Q: The target is the endoribonuclease YbeY from Snodgrassella: MKVAKKKPVLQHLNQVFSLNVDNRSSANHIPVLNQWRQWIWQTCKNSYKRANIAILLCDEEEARQFNHDFRHKDYATNVLSFALNEGENMYLPDSGGLNGDLIFCPQVIEKEAMAQHKPLIAHYAHLTVHGTLHLMGYDHIDDEEAEIMEALEIRILHQLGYANPYTQDEY

The starting minibinder is: MKLTEEEREELYEAFEEFKSSGGGFSLALNFIRQYRFAKEFIEEVKESTDDEELVEEITKFLQALLQVRARA

The predicted pose of the binder on its target:
Amino acid sequence: MKVAKKKPVLQHLNQVFSLNVDNRSSANHIPVLNQWRQWIWQTCKNSYKRANIAILLCDEEEARQFNHDFRHKDYATNVLSFALNEGENMYLPDSGGLNGDLIFCPQVIEKEAMAQHKPLIAHYAHLTVHGTLHLMGYDHIDDEEAEIMEALEIRILHQLGYANPYTQDEY
Amino acid sequence: MKLTEEEREELYEAFEEFKSSGGGFSLALNFIRQYRFAKEFIEEVKESTDDEELVEEITKFLQALLQVRARA
């Protein structure tokens, strides 16, 4: 039985990791705050001393509009990453921080998890690691970049206790 | 869709910080909220005033937000 003592890890994480989650979607089965925090921090903690991340969950119409406005694509995507550390007009308060916004579309994510026969939470974990790596500057424009990014996703997800998302032998 | 008074106040703070910082974005205000509000605000201004200077400043703000790199 664990004693209800001070939780130094949570107190310290609150000092260095700011996370806001805004659910504007109609979905009822979304990750809880501690799941989002665990997934994001595991992905970035070895590269950044601090993080300031905002999450928006929205329905397909709004997700489609964001994807159209910023990527010129006319469909709702599962996760969209806005890397605020990148850009000429970003004034960061200190060095060493990761700053970014993630937009999730639960409707798309639920459809994908069902179609791929994945646990919904495992699919959210993968997409959150994926989106956080994008905030960190990883990409998958070509095969070499994709292999590097996928290898990181597999490693981080394994550290979080999730199966390799790129193989069906784990499901 | 019209902004609420609270949303309008938040946008004014972000817009003033953008101007005072020489075009930087405030990390105290959520990027996604800034974009959503600015997009709605420019439409409200165009409908309610002939202040071309204000429209130009808000357009610069919106254009700067659109330059943020998005990845999927």

A: All structures and effects discussed here are computed predictions for the interface, not measurements.

Q: Imagine a mutant with G to Y at position 22, R to N at 33 and R to D at 36. Binder G22 and R33 have no steady contacts, while R36 lies against the target's R24 and forms a salt bridge with its E62. How would affinity compare?

A: Predicted affinity is far lower, with no reliable bound structure. Aspartate may be repelled by E62, but the three mutations cannot be separated. The starting design remains the current lead.

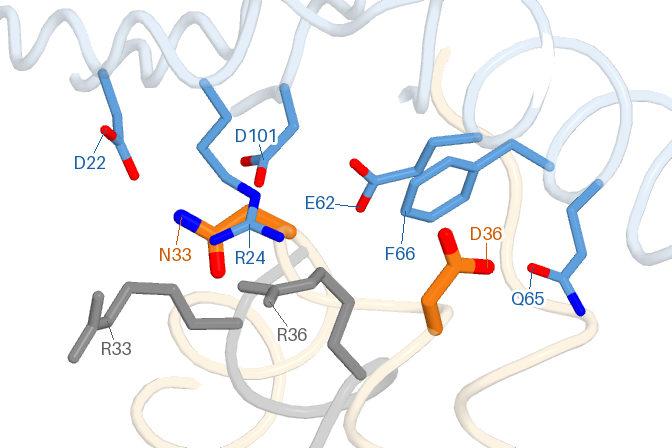
R to D at 36 and R to N at 33, laid onto the starting pose near target R24 and E62, with old side chains gray, new ones orange and target residues blue. In every panel, a dashed line is a polar contact in that particular model; only those that persist from model to model count as bonds in the text.

Q: Next come F to A at position 25 and A to K at 72. Binder F25 rests on target N89 and M90. A72 touches target R71, and its backbone hydrogen-bonds to H134 and H140. Does binding go down?

A: Yes, predicted binding drops sharply, and the binder finds no clear placement. Alanine removes a large packing surface, and lysine may be unwelcome beside the target's positive R71.

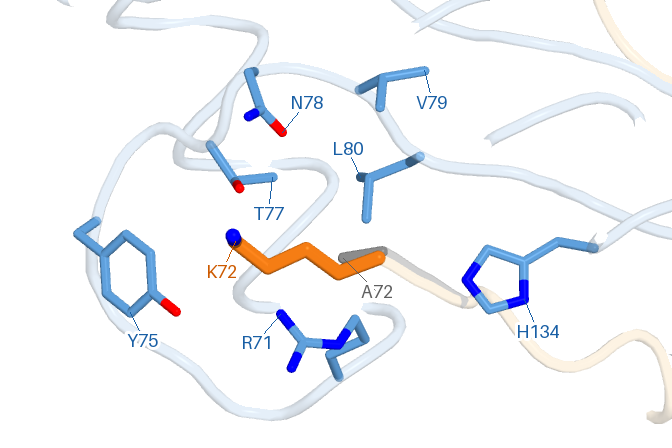
A to K at 72, near target R71, L80 and H134.

Q: What about F to Y at position 25, F to I at 31 and I to M at 32? In the binder's second helix, F31 contacts target F70, F82, L84 and D101, and I32 contacts L56, F66, D101 and I103.

A: They greatly impair predicted binding, leaving no dependable complex. The substitutions look mild, but this largely hydrophobic patch may require particular shapes as well as greasy side chains.

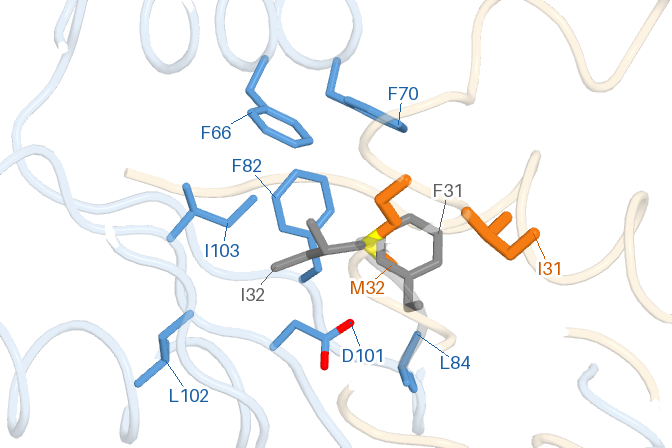
F to I at 31 and I to M at 32, among target F66, F70, F82 and I103.

Q: Suppose we take L to Q at position 27, Y to D at 35 and A to K at 64. Binder L27 sits against target L84 and L92, Y35 covers F66, D69 and F70 and hydrogen-bonds to D69, and A64 grazes N89. How does affinity compare?

A: It is predicted to be much lower, and the placement is uncertain. One plausible cause is exchanging an aromatic ring for a negative charge beside the target's acidic D69.

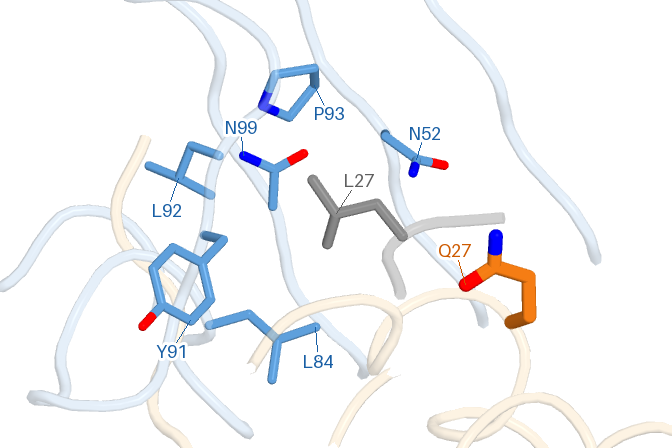
L to Q at 27, laid onto the starting pose near target L84 and L92.

Q: Does binding fall with L to N at position 27, R to I at 69 and A to Y at 72? Binder R69 pairs backbone to backbone with target A83 and forms a salt bridge with E86.

A: Yes, steeply in the prediction, with no settled complex. Both larger residues tried at 72 accompany poor results, suggesting limited room, although neither is tested alone.

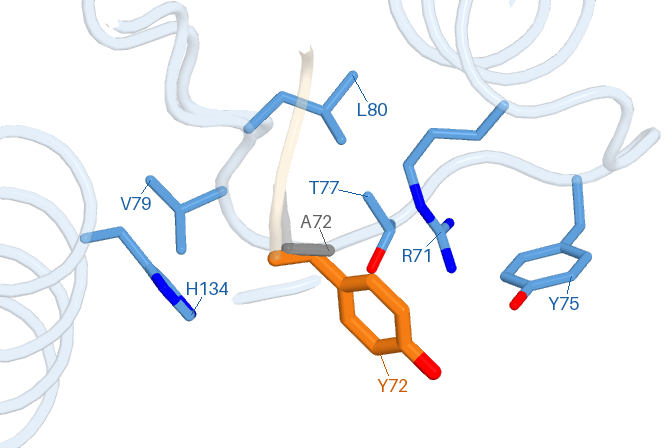
A to Y at 72, near target R71, L80 and H134.

Q: And G to F at position 23, V to L at 68 and A to I at 70? Binder G23 brushes target Y91, V68 lies on F82 and L84, and A70 nestles among F70, R71, L80 and F82.

A: They severely impair predicted binding, and no convincing arrangement emerges. All three add bulk. Isoleucine at the closely surrounded position 70 could push the binder's tail away.

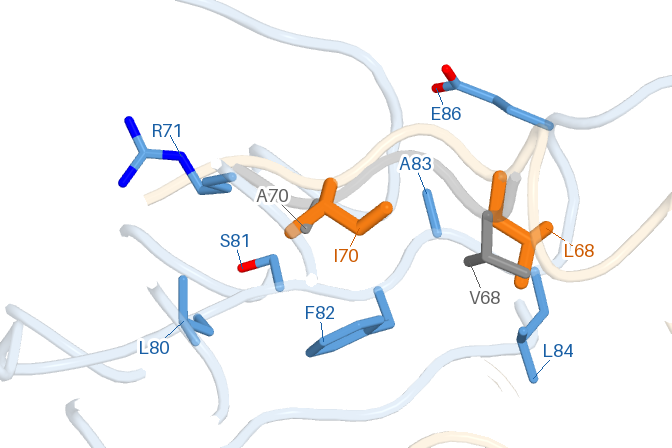
V to L at 68 and A to I at 70, beside target L80, F82 and L84.

Q: Picture G to K at position 24, L to P at 27 and L to H at 29, all in one binder loop. G24 skims target N89 and Y91, L27 contacts L84 and L92, and L29 has no steady partner. How would affinity compare?

A: Predicted affinity is higher, and this mutant becomes the current lead. K24 lies along target N89 and Y91 and hydrogen-bonds to the E88 backbone. P27 contacts L92 and N99, with a backbone hydrogen bond to N52, while H29 has no lasting contact. Binder F25 gains a backbone bond with target Y91. Lysine's reach and proline's rigidity may together seat the loop better.

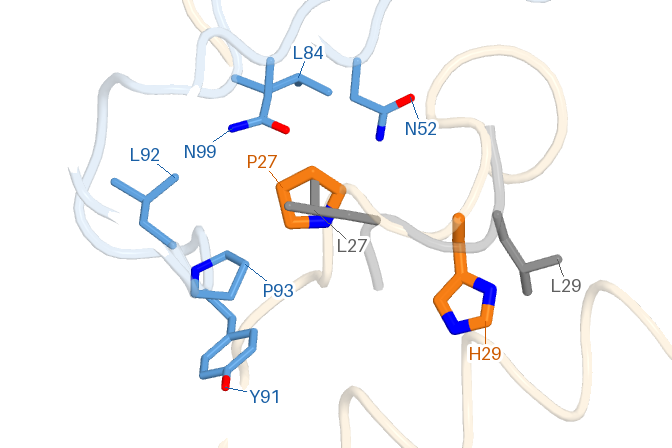
L to P at 27 and L to H at 29, near target N52, L92 and N99.

Q: From that lead, does binding drop with L to M at position 66 and R to P at 69? Binder L66, in the third helix, touches target D69 and F70. R69 bonds with the A83 backbone and now pairs with D139.

A: No, predicted binding stays about level, so the lead is unchanged. M66 keeps target F70, and binder V68 adds contacts with A83 and M90. P69 loses the salt bridge but touches E86 and retains the A83 bond, which proline can accept through its carbonyl. The arginine's charge therefore seems dispensable here.

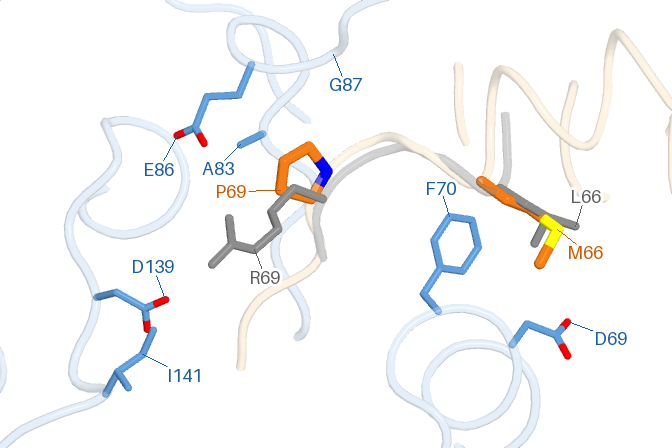
L to M at 66 and R to P at 69, near target F70, A83 and E86.

Q: What of R to G at position 33, L to I at 66 and V to S at 68? Binder R33 only grazes target D22, while L66 and V68 rest on F70 and F82 respectively.

A: They badly impair predicted binding, with no trustworthy placement. Serine gives up hydrophobic packing, and glycine could loosen the second helix.

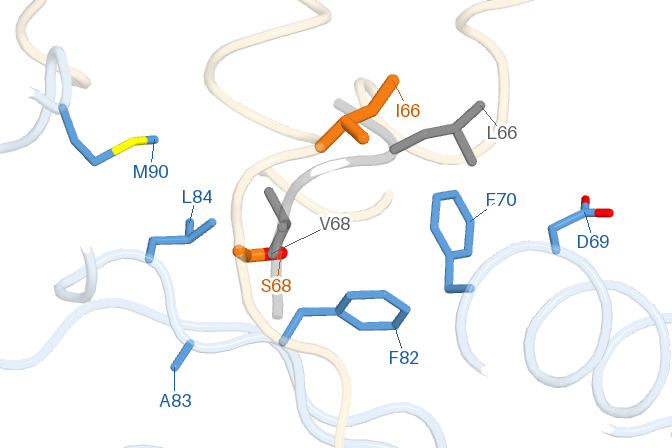
L to I at 66 and V to S at 68, near target F70, F82 and L84.

Q: Consider A to D at position 28, L to M at 65 and R to E at 69. Binder A28 and L65 lightly touch target N52 and F70 respectively, and R69 has its A83 and D139 links. How does affinity compare?

A: Predicted affinity is lower. D28 and M65 make only faint contact. E69 loses both links and sits near the target's negative E86, so repulsion is a likely contributor. Binder K24 and F25 also lose their hydrogen bonds to target E88 and N89.

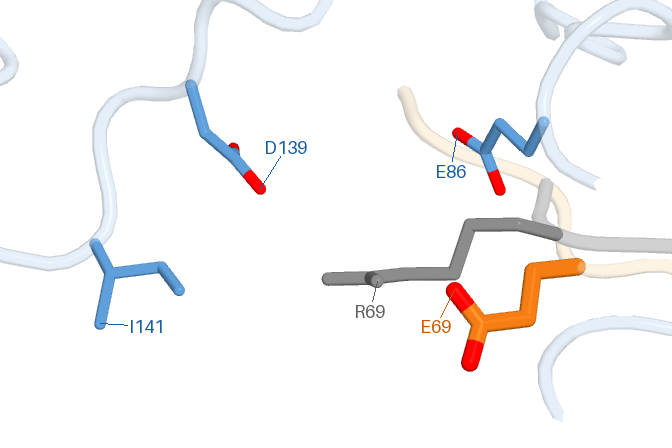
R to E at 69, near target E86 and D139.

Q: Does binding weaken with P to F at position 27 and I to A at 32? Binder P27 bonds to target N52 and touches L92 and N99, while I32 sits on the patch around L56 and F66.

A: Yes, it weakens in the prediction, despite a new salt bridge from binder R33 to target D22. F27 reaches P93 but loses the N52 bond, and binder K24 lets go of E88. A32 no longer packs against L56 or D101, probably leaving the patch underfilled.

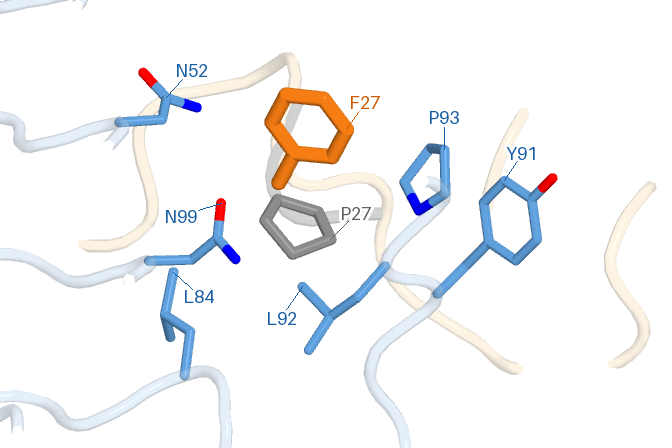
P to F at 27, near target N52, L92, P93 and N99.

Q: And I to V at position 32 with R to K at 69, given binder I32's hydrophobic seat and R69's salt bridge to target D139?

A: They impair predicted binding. V32 keeps all of isoleucine's partners, and K69 keeps the A83 bond but loses the salt bridge. Since the mutant with P69 also loses that bridge and stays level, the contacts do not fully explain this decline.

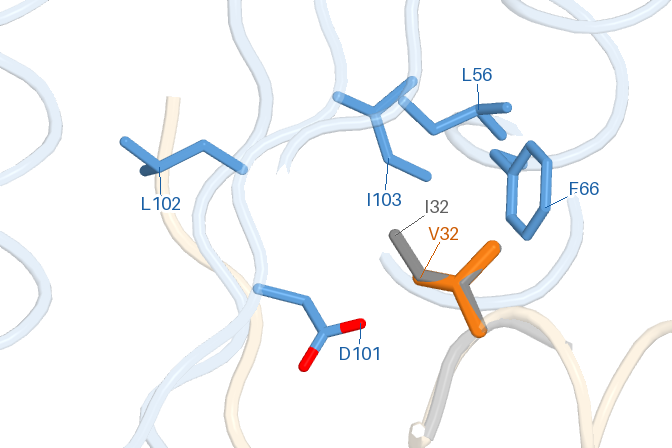
I to V at 32, among target L56, F66, D101 and I103.

Q: Imagine I to V at position 32 paired instead with L to M at 65, where the binder's leucine just brushes target F70. How would affinity compare?

A: Predicted affinity is higher, and this becomes the current lead. V32 retains its partners and adds target F82, while M65 still only brushes F70. Binder P27 gains M90, and F31 loses D101. The smaller valine may let the helix settle differently. Each mutation also appears in a poorer mutant, so neither earns the credit alone.

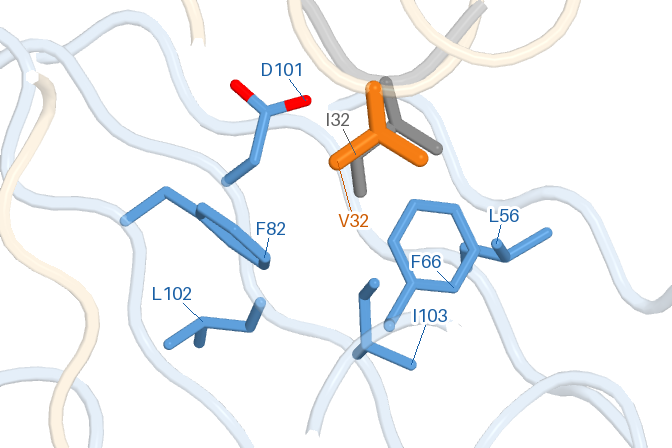
I to V at 32, among target L56, F66, F82 and I103.

Q: Does binding decline from there with F to L at position 25, F to N at 31 and L to F at 66? Binder F25 bonds with the backbone of target N89 and Y91 and touches M90, F31 covers F70, F82 and L84, and L66 meets D69 and F70.

A: Yes, predicted binding falls a long way. L25 and F66 in the binder preserve the old contacts, but N31 merely grazes target L84 and D101, and binder A70 loses L80. Replacing a ring with a small polar group on this hydrophobic surface is the likeliest cause.

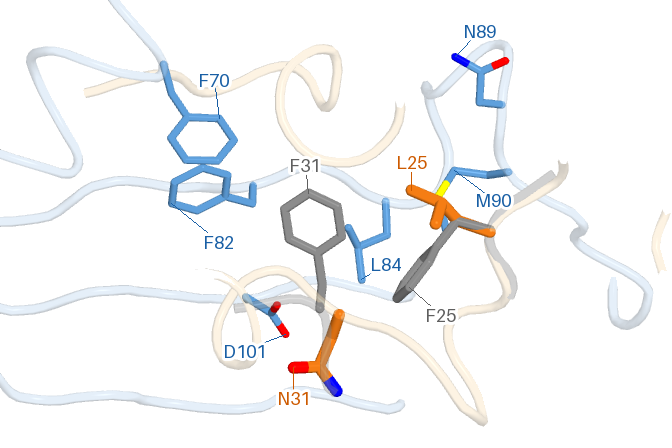
F to L at 25 and F to N at 31, near target F70, F82, L84 and M90.

Q: What about N to P at position 30 and R to K at 69? Binder N30 skims target N20, A54 and D101, and R69 now holds only its backbone bond to A83.

A: They greatly impair predicted binding, and the complex is uncertain. Proline may distort the approach to the second helix, though both mutants containing K69 fare poorly.

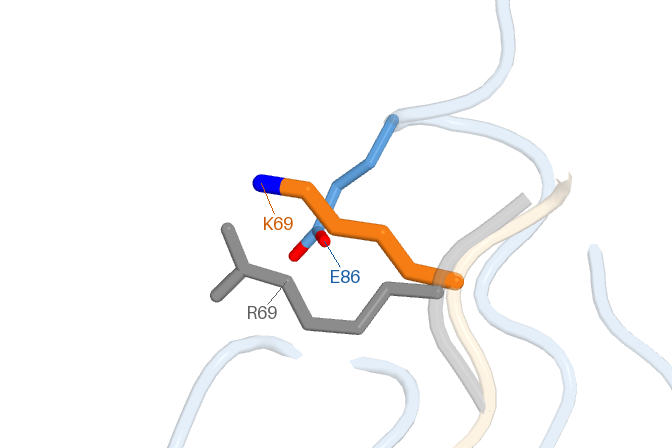
R to K at 69, near target E86.

Q: Take S to G at position 26 and R to K at 71. Binder S26 brushes target M90 and Y91. Binder R71 forms salt bridges with E86 and D139, lies against H134, and hydrogen-bonds to the S81 and H134 backbones. How does affinity compare?

A: Predicted affinity is lower. G26 makes the same light contacts, while K71 loses the D139 bridge and the H134 hydrogen bond. Lysine's single amino group probably cannot serve as many partners as arginine's broad guanidinium group.

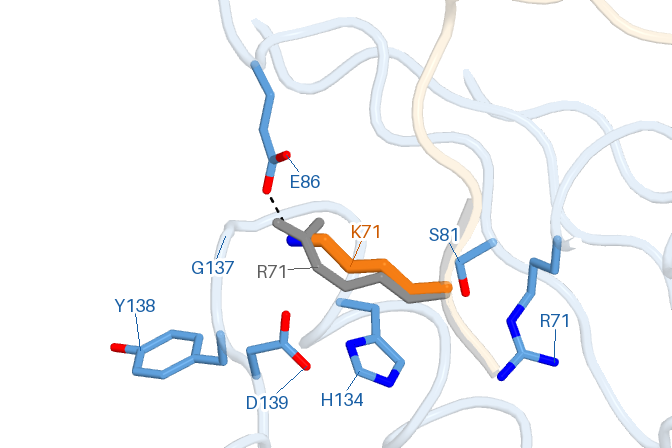
R to K at 71, near target S81, E86, H134 and D139.

Q: Does binding go down with K to L at position 24 and N to K at 30? Binder K24 bonds to the target's E88 backbone and runs along N89, M90 and Y91, while N30 makes only light contact.

A: Yes, it goes down in the prediction. K30 gains packing against target N20 and A54, but L24 keeps only N89, and binder R71 loses its H134 hydrogen bond. Leucine lacks lysine's length and hydrogen-bonding tip, which may account for the loss.

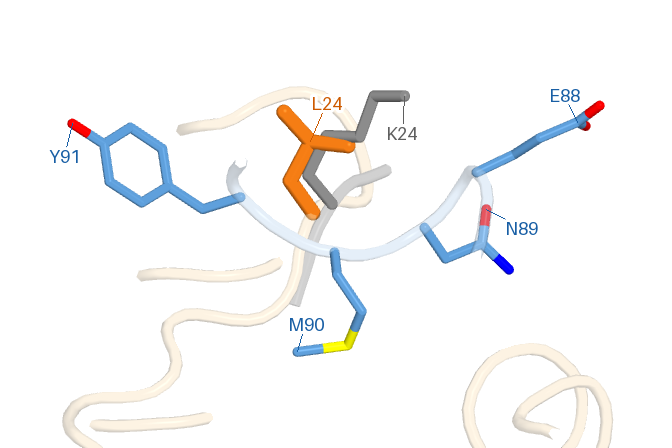
K to L at 24, beside target E88, N89, M90 and Y91.

Q: And P to E at position 27 with F to Y at 31? Binder P27 bonds to target N52 and touches M90 and N99, and F31 covers F70, F82 and L84.

A: They strongly impair predicted binding. E27 keeps only the N52 bond. Y31 leaves all three hydrophobic partners, touching M90 and bonding to D101 through its backbone, and binder V32 loses L56. The added hydroxyl may fit poorly in the ring's original seat.

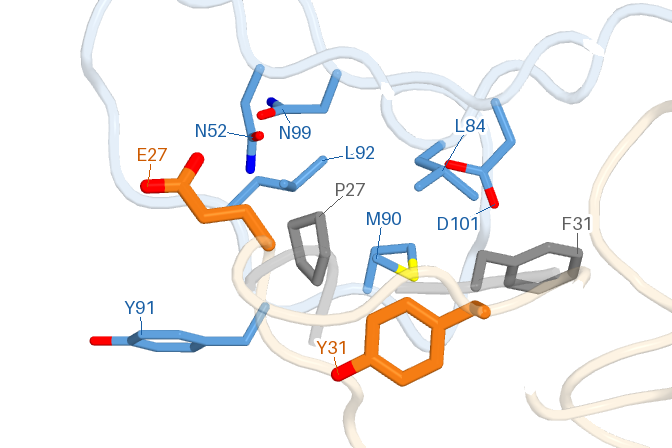
P to E at 27 and F to Y at 31, near target N52, L84, M90 and D101.

Q: Which design is best overall?

A: The one carrying K24, P27, H29, V32 and M65, which is predicted to bind far better than the start, with a confidently modelled interface: MKLTEEEREELYEAFEEFKSSGGKFSPAHNFVRQYRFAKEFIEEVKESTDDEELVEEITKFLQAMLQVRARA

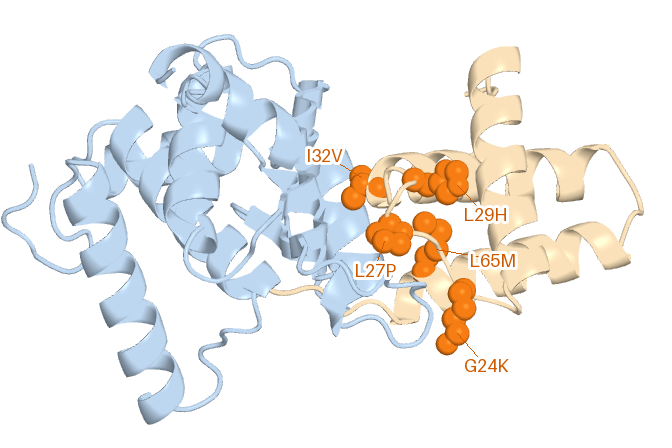
The whole final complex, with the target pale blue, the binder pale orange and side chains that differ from the start as orange spheres.

Q: What does this target want from a binder?

A: The predictions favor three gripping regions, though the side-chain preferences are inferred from combined mutations. In the binder's second helix, they favor phenylalanine at 31 and a branched hydrophobic residue such as valine at 32, covering the target's patch around F66, F70 and F82. Binder Y35, R36 and K39 pair with the acidic D69 and E62 at its edge.

In the preceding loop, they favor a long hydrogen-bond donor at 24, a hydrophobic residue at 25 and proline at 27, holding target E88 to Y91 and N52.

Toward the binder's tail, they favor hydrophobic residues at 66 and 68, small ones at 70 and 72, and arginine at 71 to reach target E86 and D139. The tail's backbone pairs with target S81 and A83.

They disfavor acidic residues at binder positions 35, 36 and 69, polar groups at 31 and 68, too little bulk at 32, and extra bulk at 70 or 72.